The site on this Kribbella metalloprotease poses a mixed chemical problem: a glycine-rich loop displays hydrophobic side chains and exposed backbone, while charged residues of both signs lie nearby. The binder is a helical miniprotein of 67 residues. All structures here are predictions, and every outcome is computed from the modelled interface rather than measured.

Target sequence: MIVTVTRSGGFAGLTKHGELDTSDQPDTDRLEDAVRALGAKDLGSGRPQPDRYVYRLVVRDAHDADATQHTVAEQDVDATTAWLLDRILS

Starting binder: MIKYMIKLLDNISEEEFDENVVEAFDKFLMINFDKKAKGELSSKETKLLYRLFIKFKKKVKRKLFNN

The predicted pose of the binder on its target:
Amino acid sequence: MIVTVTRSGGFAGLTKHGELDTSDQPDTDRLEDAVRALGAKDLGSGRPQPDRYVYRLVVRDAHDADATQHTVAEQDVDATTAWLLDRILS
Amino acid sequence: MIKYMIKLLDNISEEEFDENVVEAFDKFLMINFDKKAKGELSSKETKLLYRLFIKFKKKVKRKLFNN
């Protein structure tokens, strides 16, 4: 899987980007499980919080595959999603 | 702790005020505004938090990044 993350918001309004190919990682299965769990979660409508981070994840099975998109507000990020975002944005 | 962050912000150069430092201040502000919302900050800490916030936004604007 190829996962692209854009983090926006915060008090400074800066954008941060990261990309990760899960097949290149020693923990491919754990990463892919975390990505698939995004589809099962209700990530949609956390109450807007001023100056919080918002994350946009774009997931592709291959470079030419159709993308699945997730948008997650910082307040809706659970521990697994936080770990995944940190791996991609580090 | 908030007073220390104000001193750090006052003394840090524009070259030292990079994206990683900006992120650290962002996260510090987020944590303390959450504490304020929960009633966990004193009146003195709340005043310091707003002072830090104002100084931070001014310094970010000088670095040519606008929100």

At the start, binder L29, M30 and F33 on helix 2 and F53 and F56 on helix 3 surround target F11. Binder D26 hydrogen-bonds to the loop backbone, while E23 and D34 pair with basic target residues. Each variant is made from the best design so far and compared with it.

E23K/M30R, both on helix 2, decreases predicted affinity. Binder E23 forms salt bridges with target R7 and K16, and M30 rests against target F11, R52 and Y53. The variant cannot be placed reliably. Repulsion from the basic target residues is plausible, but the two replacements are not separated here.

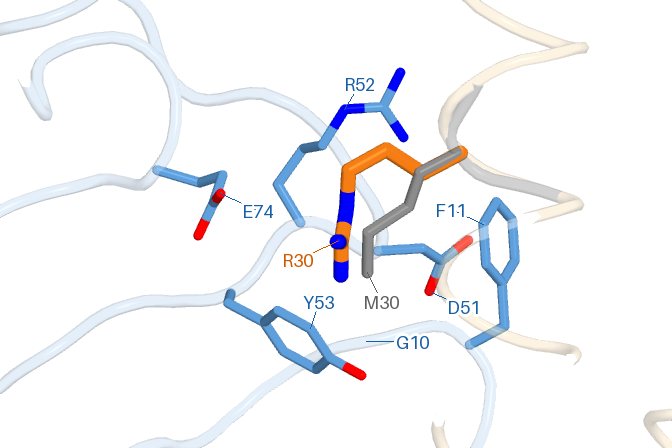
M30R overlaid on the earlier pose near target F11, R52 and Y53, with the old side chain gray, the new one orange and target residues blue. Each close-up shows one of several predicted models, with close polar atoms joined by dashes; the description keeps to bonds found in a majority of the models.

E19D, on helix 2, improves the modelled interface and is carried forward. The glutamate only grazes target T15 and K16, and the shorter aspartate only grazes target L14. Such marginal contacts do not explain the gain.

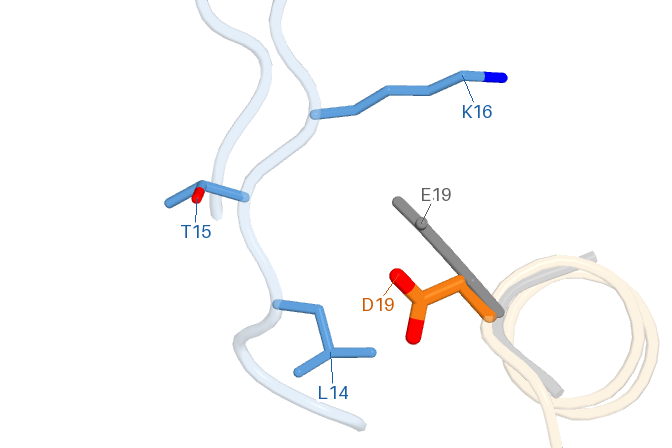
E19D beside target L14, T15 and K16.

M30R alone gives a predicted loss. Methionine lies against target F11 and Y53, whereas arginine leaves the binder without a dependable pose. A charged group probably suits this aromatic surface poorly, especially with target R52 nearby.

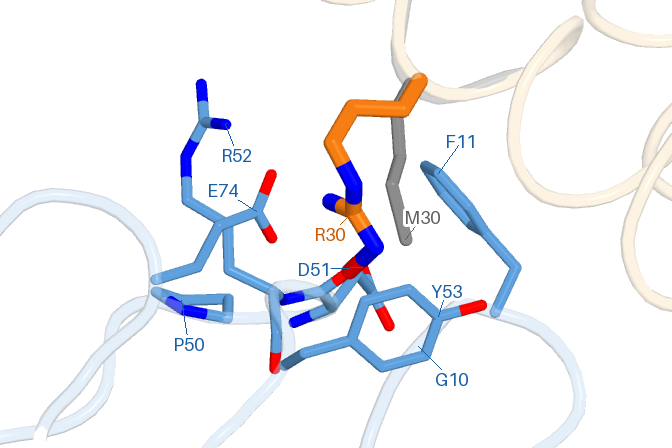
M30R with target F11, D51, R52 and Y53.

L64D, on helix 3, leaves predicted affinity essentially unchanged and is not kept. Leucine contacts target L14, while aspartate finds no lasting partner. Binder D19 now settles against target L14, which may offset the missing contact.

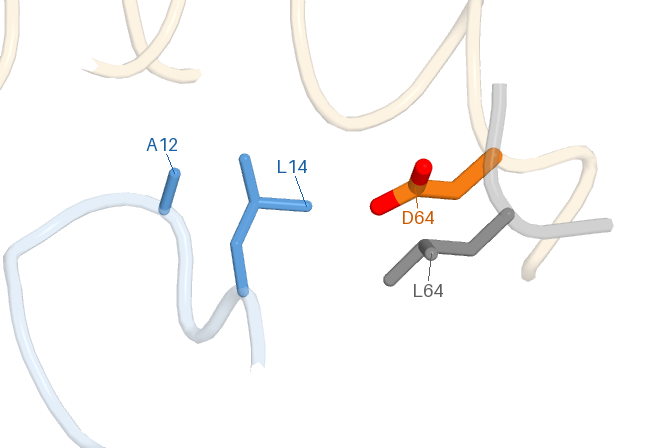
L64D near target A12 and L14.

With E23D, the modelled interaction gets weaker. The salt bridges to target R7 and K16 survive, but packing against R7 disappears, as does the contact between binder V22 and target L14. Glutamate's extra methylene seems to matter even when the charge is preserved.

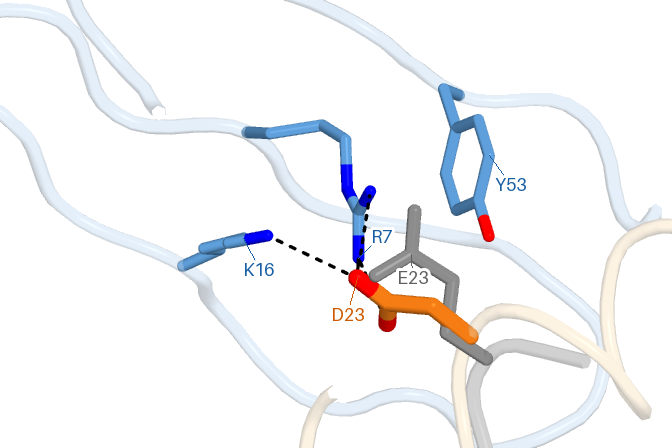
E23D with target R7, K16 and Y53.

F56L/K57Q, on helix 3, is predicted to diminish binding. Binder F56 covers target F11 and A12, while K57 only brushes F11. The variant's placement is uncertain. Losing the ring may leave the loop less well covered, though removing the lysine could also contribute.

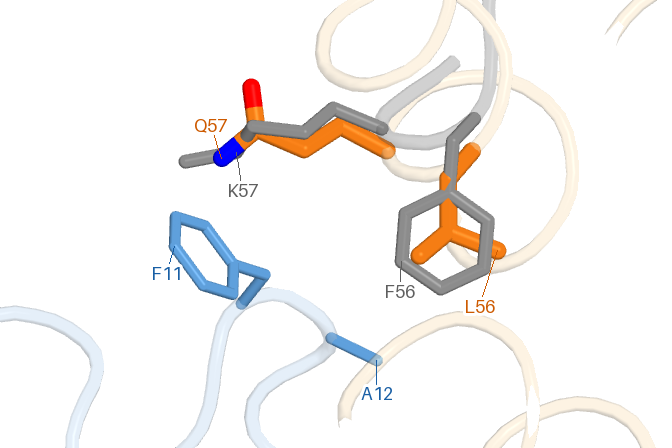
F56L/K57Q beside target F11 and A12.

The modelled interface deteriorates with K27F, on helix 2. Lysine lies along target Y53, and no reliable arrangement emerges for phenylalanine. A rigid ring may not fit where a flexible chain does, even beside an aromatic partner.

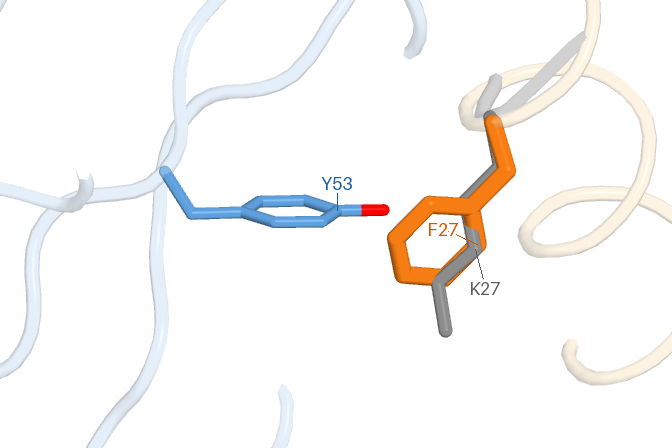
K27F next to target Y53.

D34N decreases predicted affinity. The salt bridge to target R52 disappears, and the neutral amide makes no stable contact in its place. Binder M30 gains a contact with target D51, but binder D26 loses its hydrogen bond to target Y53. Since the size barely changes, the missing charge is the likely cause.

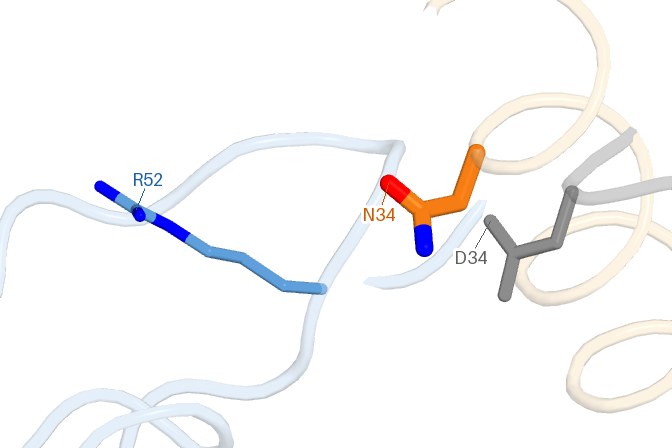
D34N with target R52.

D26N brings a large predicted loss. The aspartate sits against target G10 and F11 and hydrogen-bonds to target Y53 and the backbone of F11 and A12. With asparagine, the complex is no longer well defined. Backbone NH groups probably favor a charged carboxylate, whose oxygens both accept hydrogen bonds, over a neutral amide.

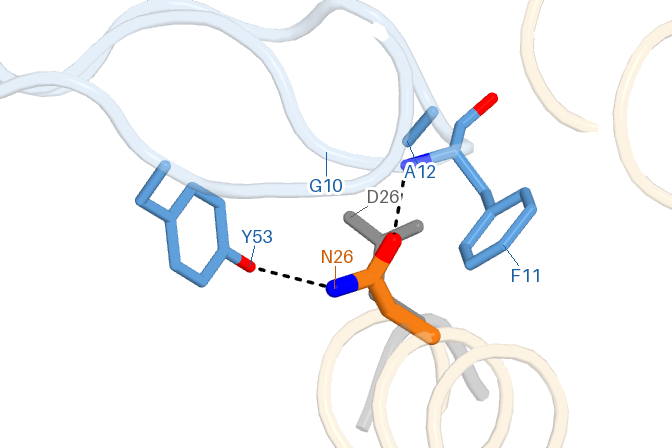
D26N among target G10, F11, A12 and Y53.

L29Y weakens the modelled interaction. Leucine forms part of the binder's pocket around target F11, and the tyrosine variant has no trustworthy pose. Its longer, hydroxyl-tipped side chain may crowd that pocket.

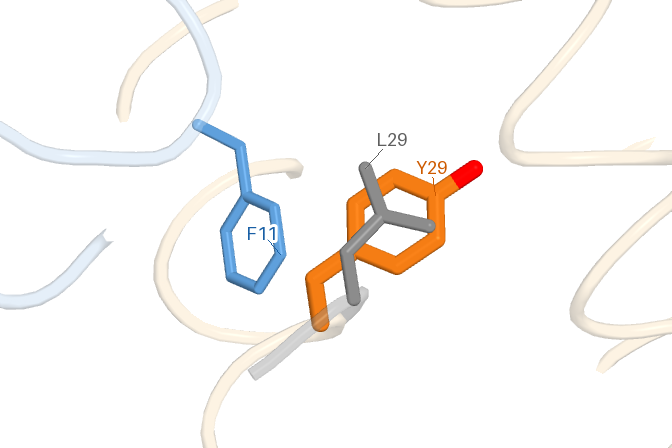
L29Y beside target F11.

With V22Y/M30Y, on helix 2, predicted affinity decreases sharply. Binder V22 normally meets target L14, and M30 meets target F11 and Y53. The new contacts cannot be read with confidence. Added bulk could hold the helix away from the loop, but neither tyrosine can be singled out.

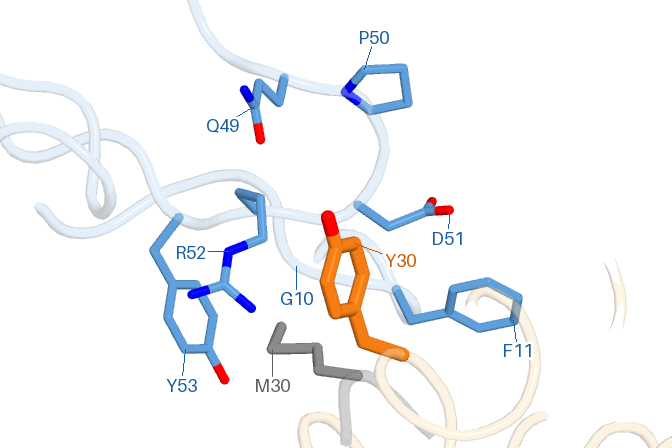
M30Y near target F11, D51, R52 and Y53.

D26Y/F56V makes the modelled interface deteriorate severely. It removes the carboxylate that holds the backbone of target F11 and A12, along with the ring covering those residues, and no convincing pose remains. The D26N result suggests that losing the carboxylate could suffice, although the valine's share is unknown.

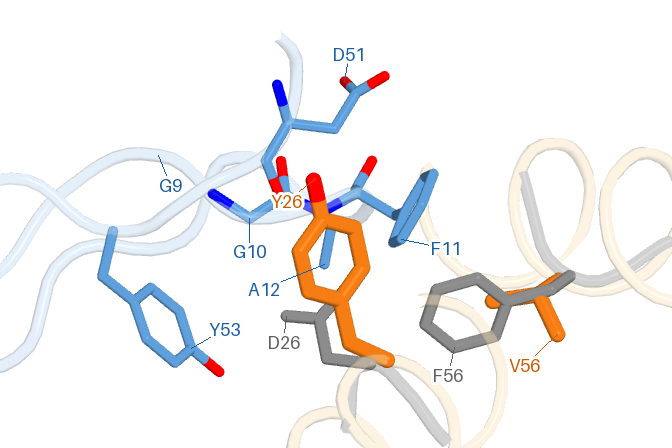
D26Y/F56V overlaid on the earlier pose, with target G10, F11, A12 and Y53.

M30R/F33R is predicted to diminish binding greatly. Both original side chains enclose target F11, and the variant's position on the target is unresolved. The loss exceeds that of M30R alone, suggesting that a charge at binder position 33 further disrupts the hydrophobic pocket.

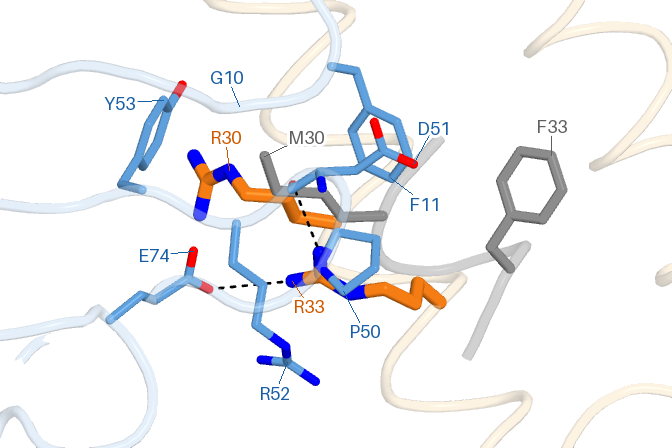
M30R/F33R with target F11, D51, R52 and Y53.

F53K/L64F, on helix 3, gives a large predicted gain, and both replacements are carried forward. Binder K53 keeps the contact that phenylalanine makes with target F11 and adds a salt bridge to target D51, as suits a hydrocarbon chain with a charged tip. Binder F64 meets target L14 as leucine does, but offers a broader surface. Binder K57 also pairs with target D51 now, and binder F65 reaches target L14. Either replacement, or both, may account for the gain.

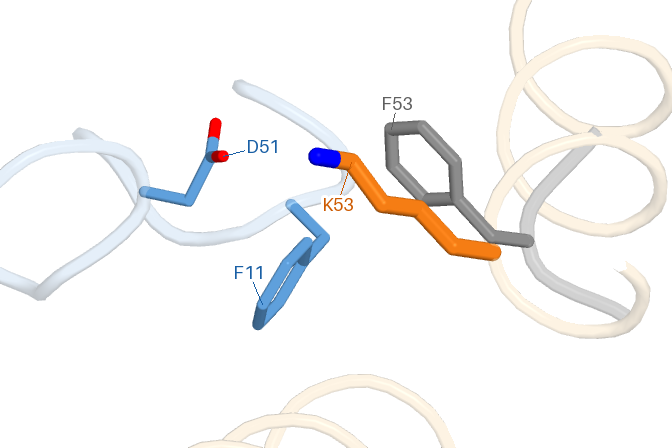
F53K beside target F11 and D51.

D19W decreases predicted affinity. Aspartate scarcely reaches target L14, whereas tryptophan rests against target L14 and T15. The added contact does not explain the loss, and it shows that touching more of the target need not help.

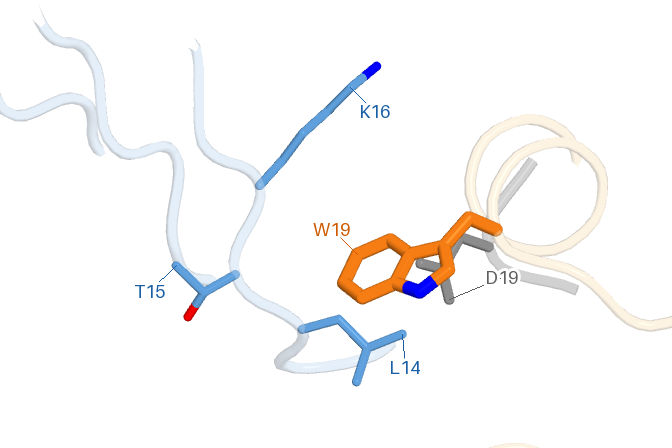
D19W near target L14, T15 and K16.

With D26E, the modelled interaction gets stronger, and the replacement is kept. Glutamate preserves the packing against target G10, F11 and Y53 and the hydrogen bonds to Y53 and the loop backbone. A backbone hydrogen bond also appears between binder M30 and target R52. The longer side chain may let helix 2 settle more favorably while the carboxylate stays engaged.

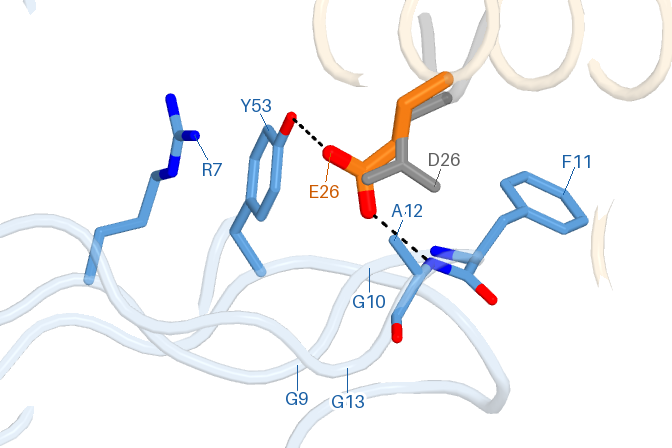
D26E among target G10, F11, A12 and Y53.

D34E produces a predicted loss. The salt bridge to target R52 persists, but the backbone hydrogen bond between binder M30 and that arginine is gone. Here the extra methylene may shift the arginine out of position.

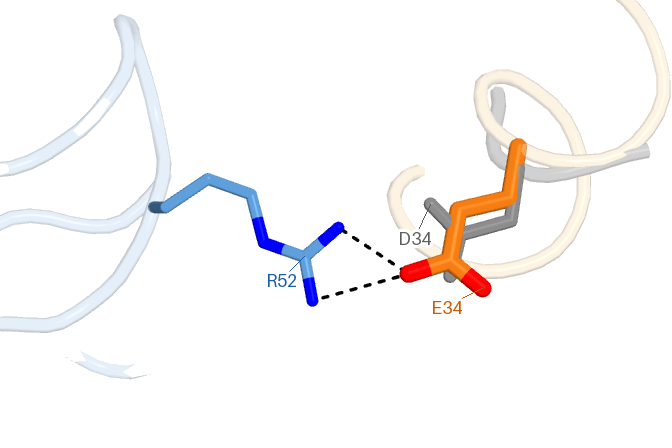
D34E next to target R52.

The modelled interface deteriorates with E26D/F56Y. Aspartate keeps the hydrogen bonds but loses packing against target Y53, while tyrosine contacts target F11 and A12 as phenylalanine does. Reversing D26E could explain the result, so the effect of the added hydroxyl remains unclear.

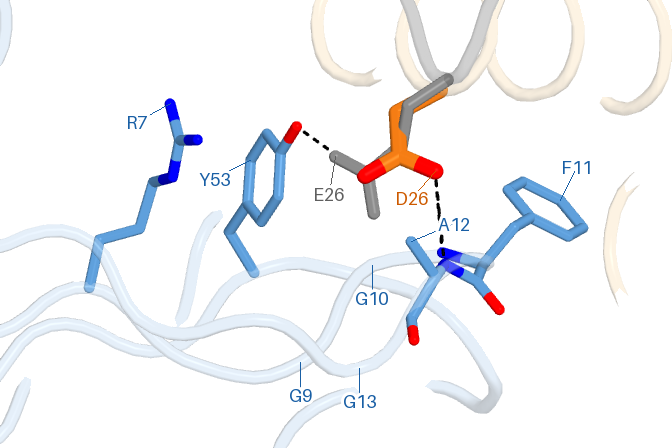
E26D with target G10, F11, A12 and Y53.

The best design overall carries E19D/D26E/F53K/L64F. Its interface is modelled with confidence, and its predicted affinity is far higher than that of the start.

Final binder: MIKYMIKLLDNISEEEFDDNVVEAFEKFLMINFDKKAKGELSSKETKLLYRLKIKFKKKVKRKFFNN

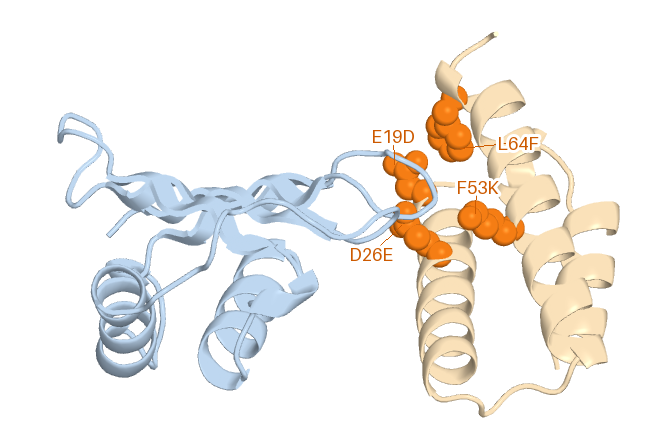
The final complex, with the target pale blue, the binder pale orange and the side chains of E19D/D26E/F53K/L64F as orange spheres.

The predictions favor a binder that encloses target F11 and offers a carboxylate to the backbone of F11 and A12. Binder L29, M30, F33 and F56 form the hydrophobic enclosure, and position 26 supplies the acid, preferably as glutamate. Around this center, both charge and reach matter: glutamate is favored at binder position 23 for target R7 and K16, and aspartate at 34 for target R52. On helix 3, binder K53 and F64 are favored as a pair, in an arrangement where K53 and K57 face target D51 while F64 and F65 cover target L14. At the edge, aspartate fares best of the residues tried at binder position 19.

The predictions disfavor neutralizing the binder's acids at 26 or 34, putting arginine into the hydrophobic pocket, and adding aromatic bulk at 19, 27 or 29, or at 22 and 30 together.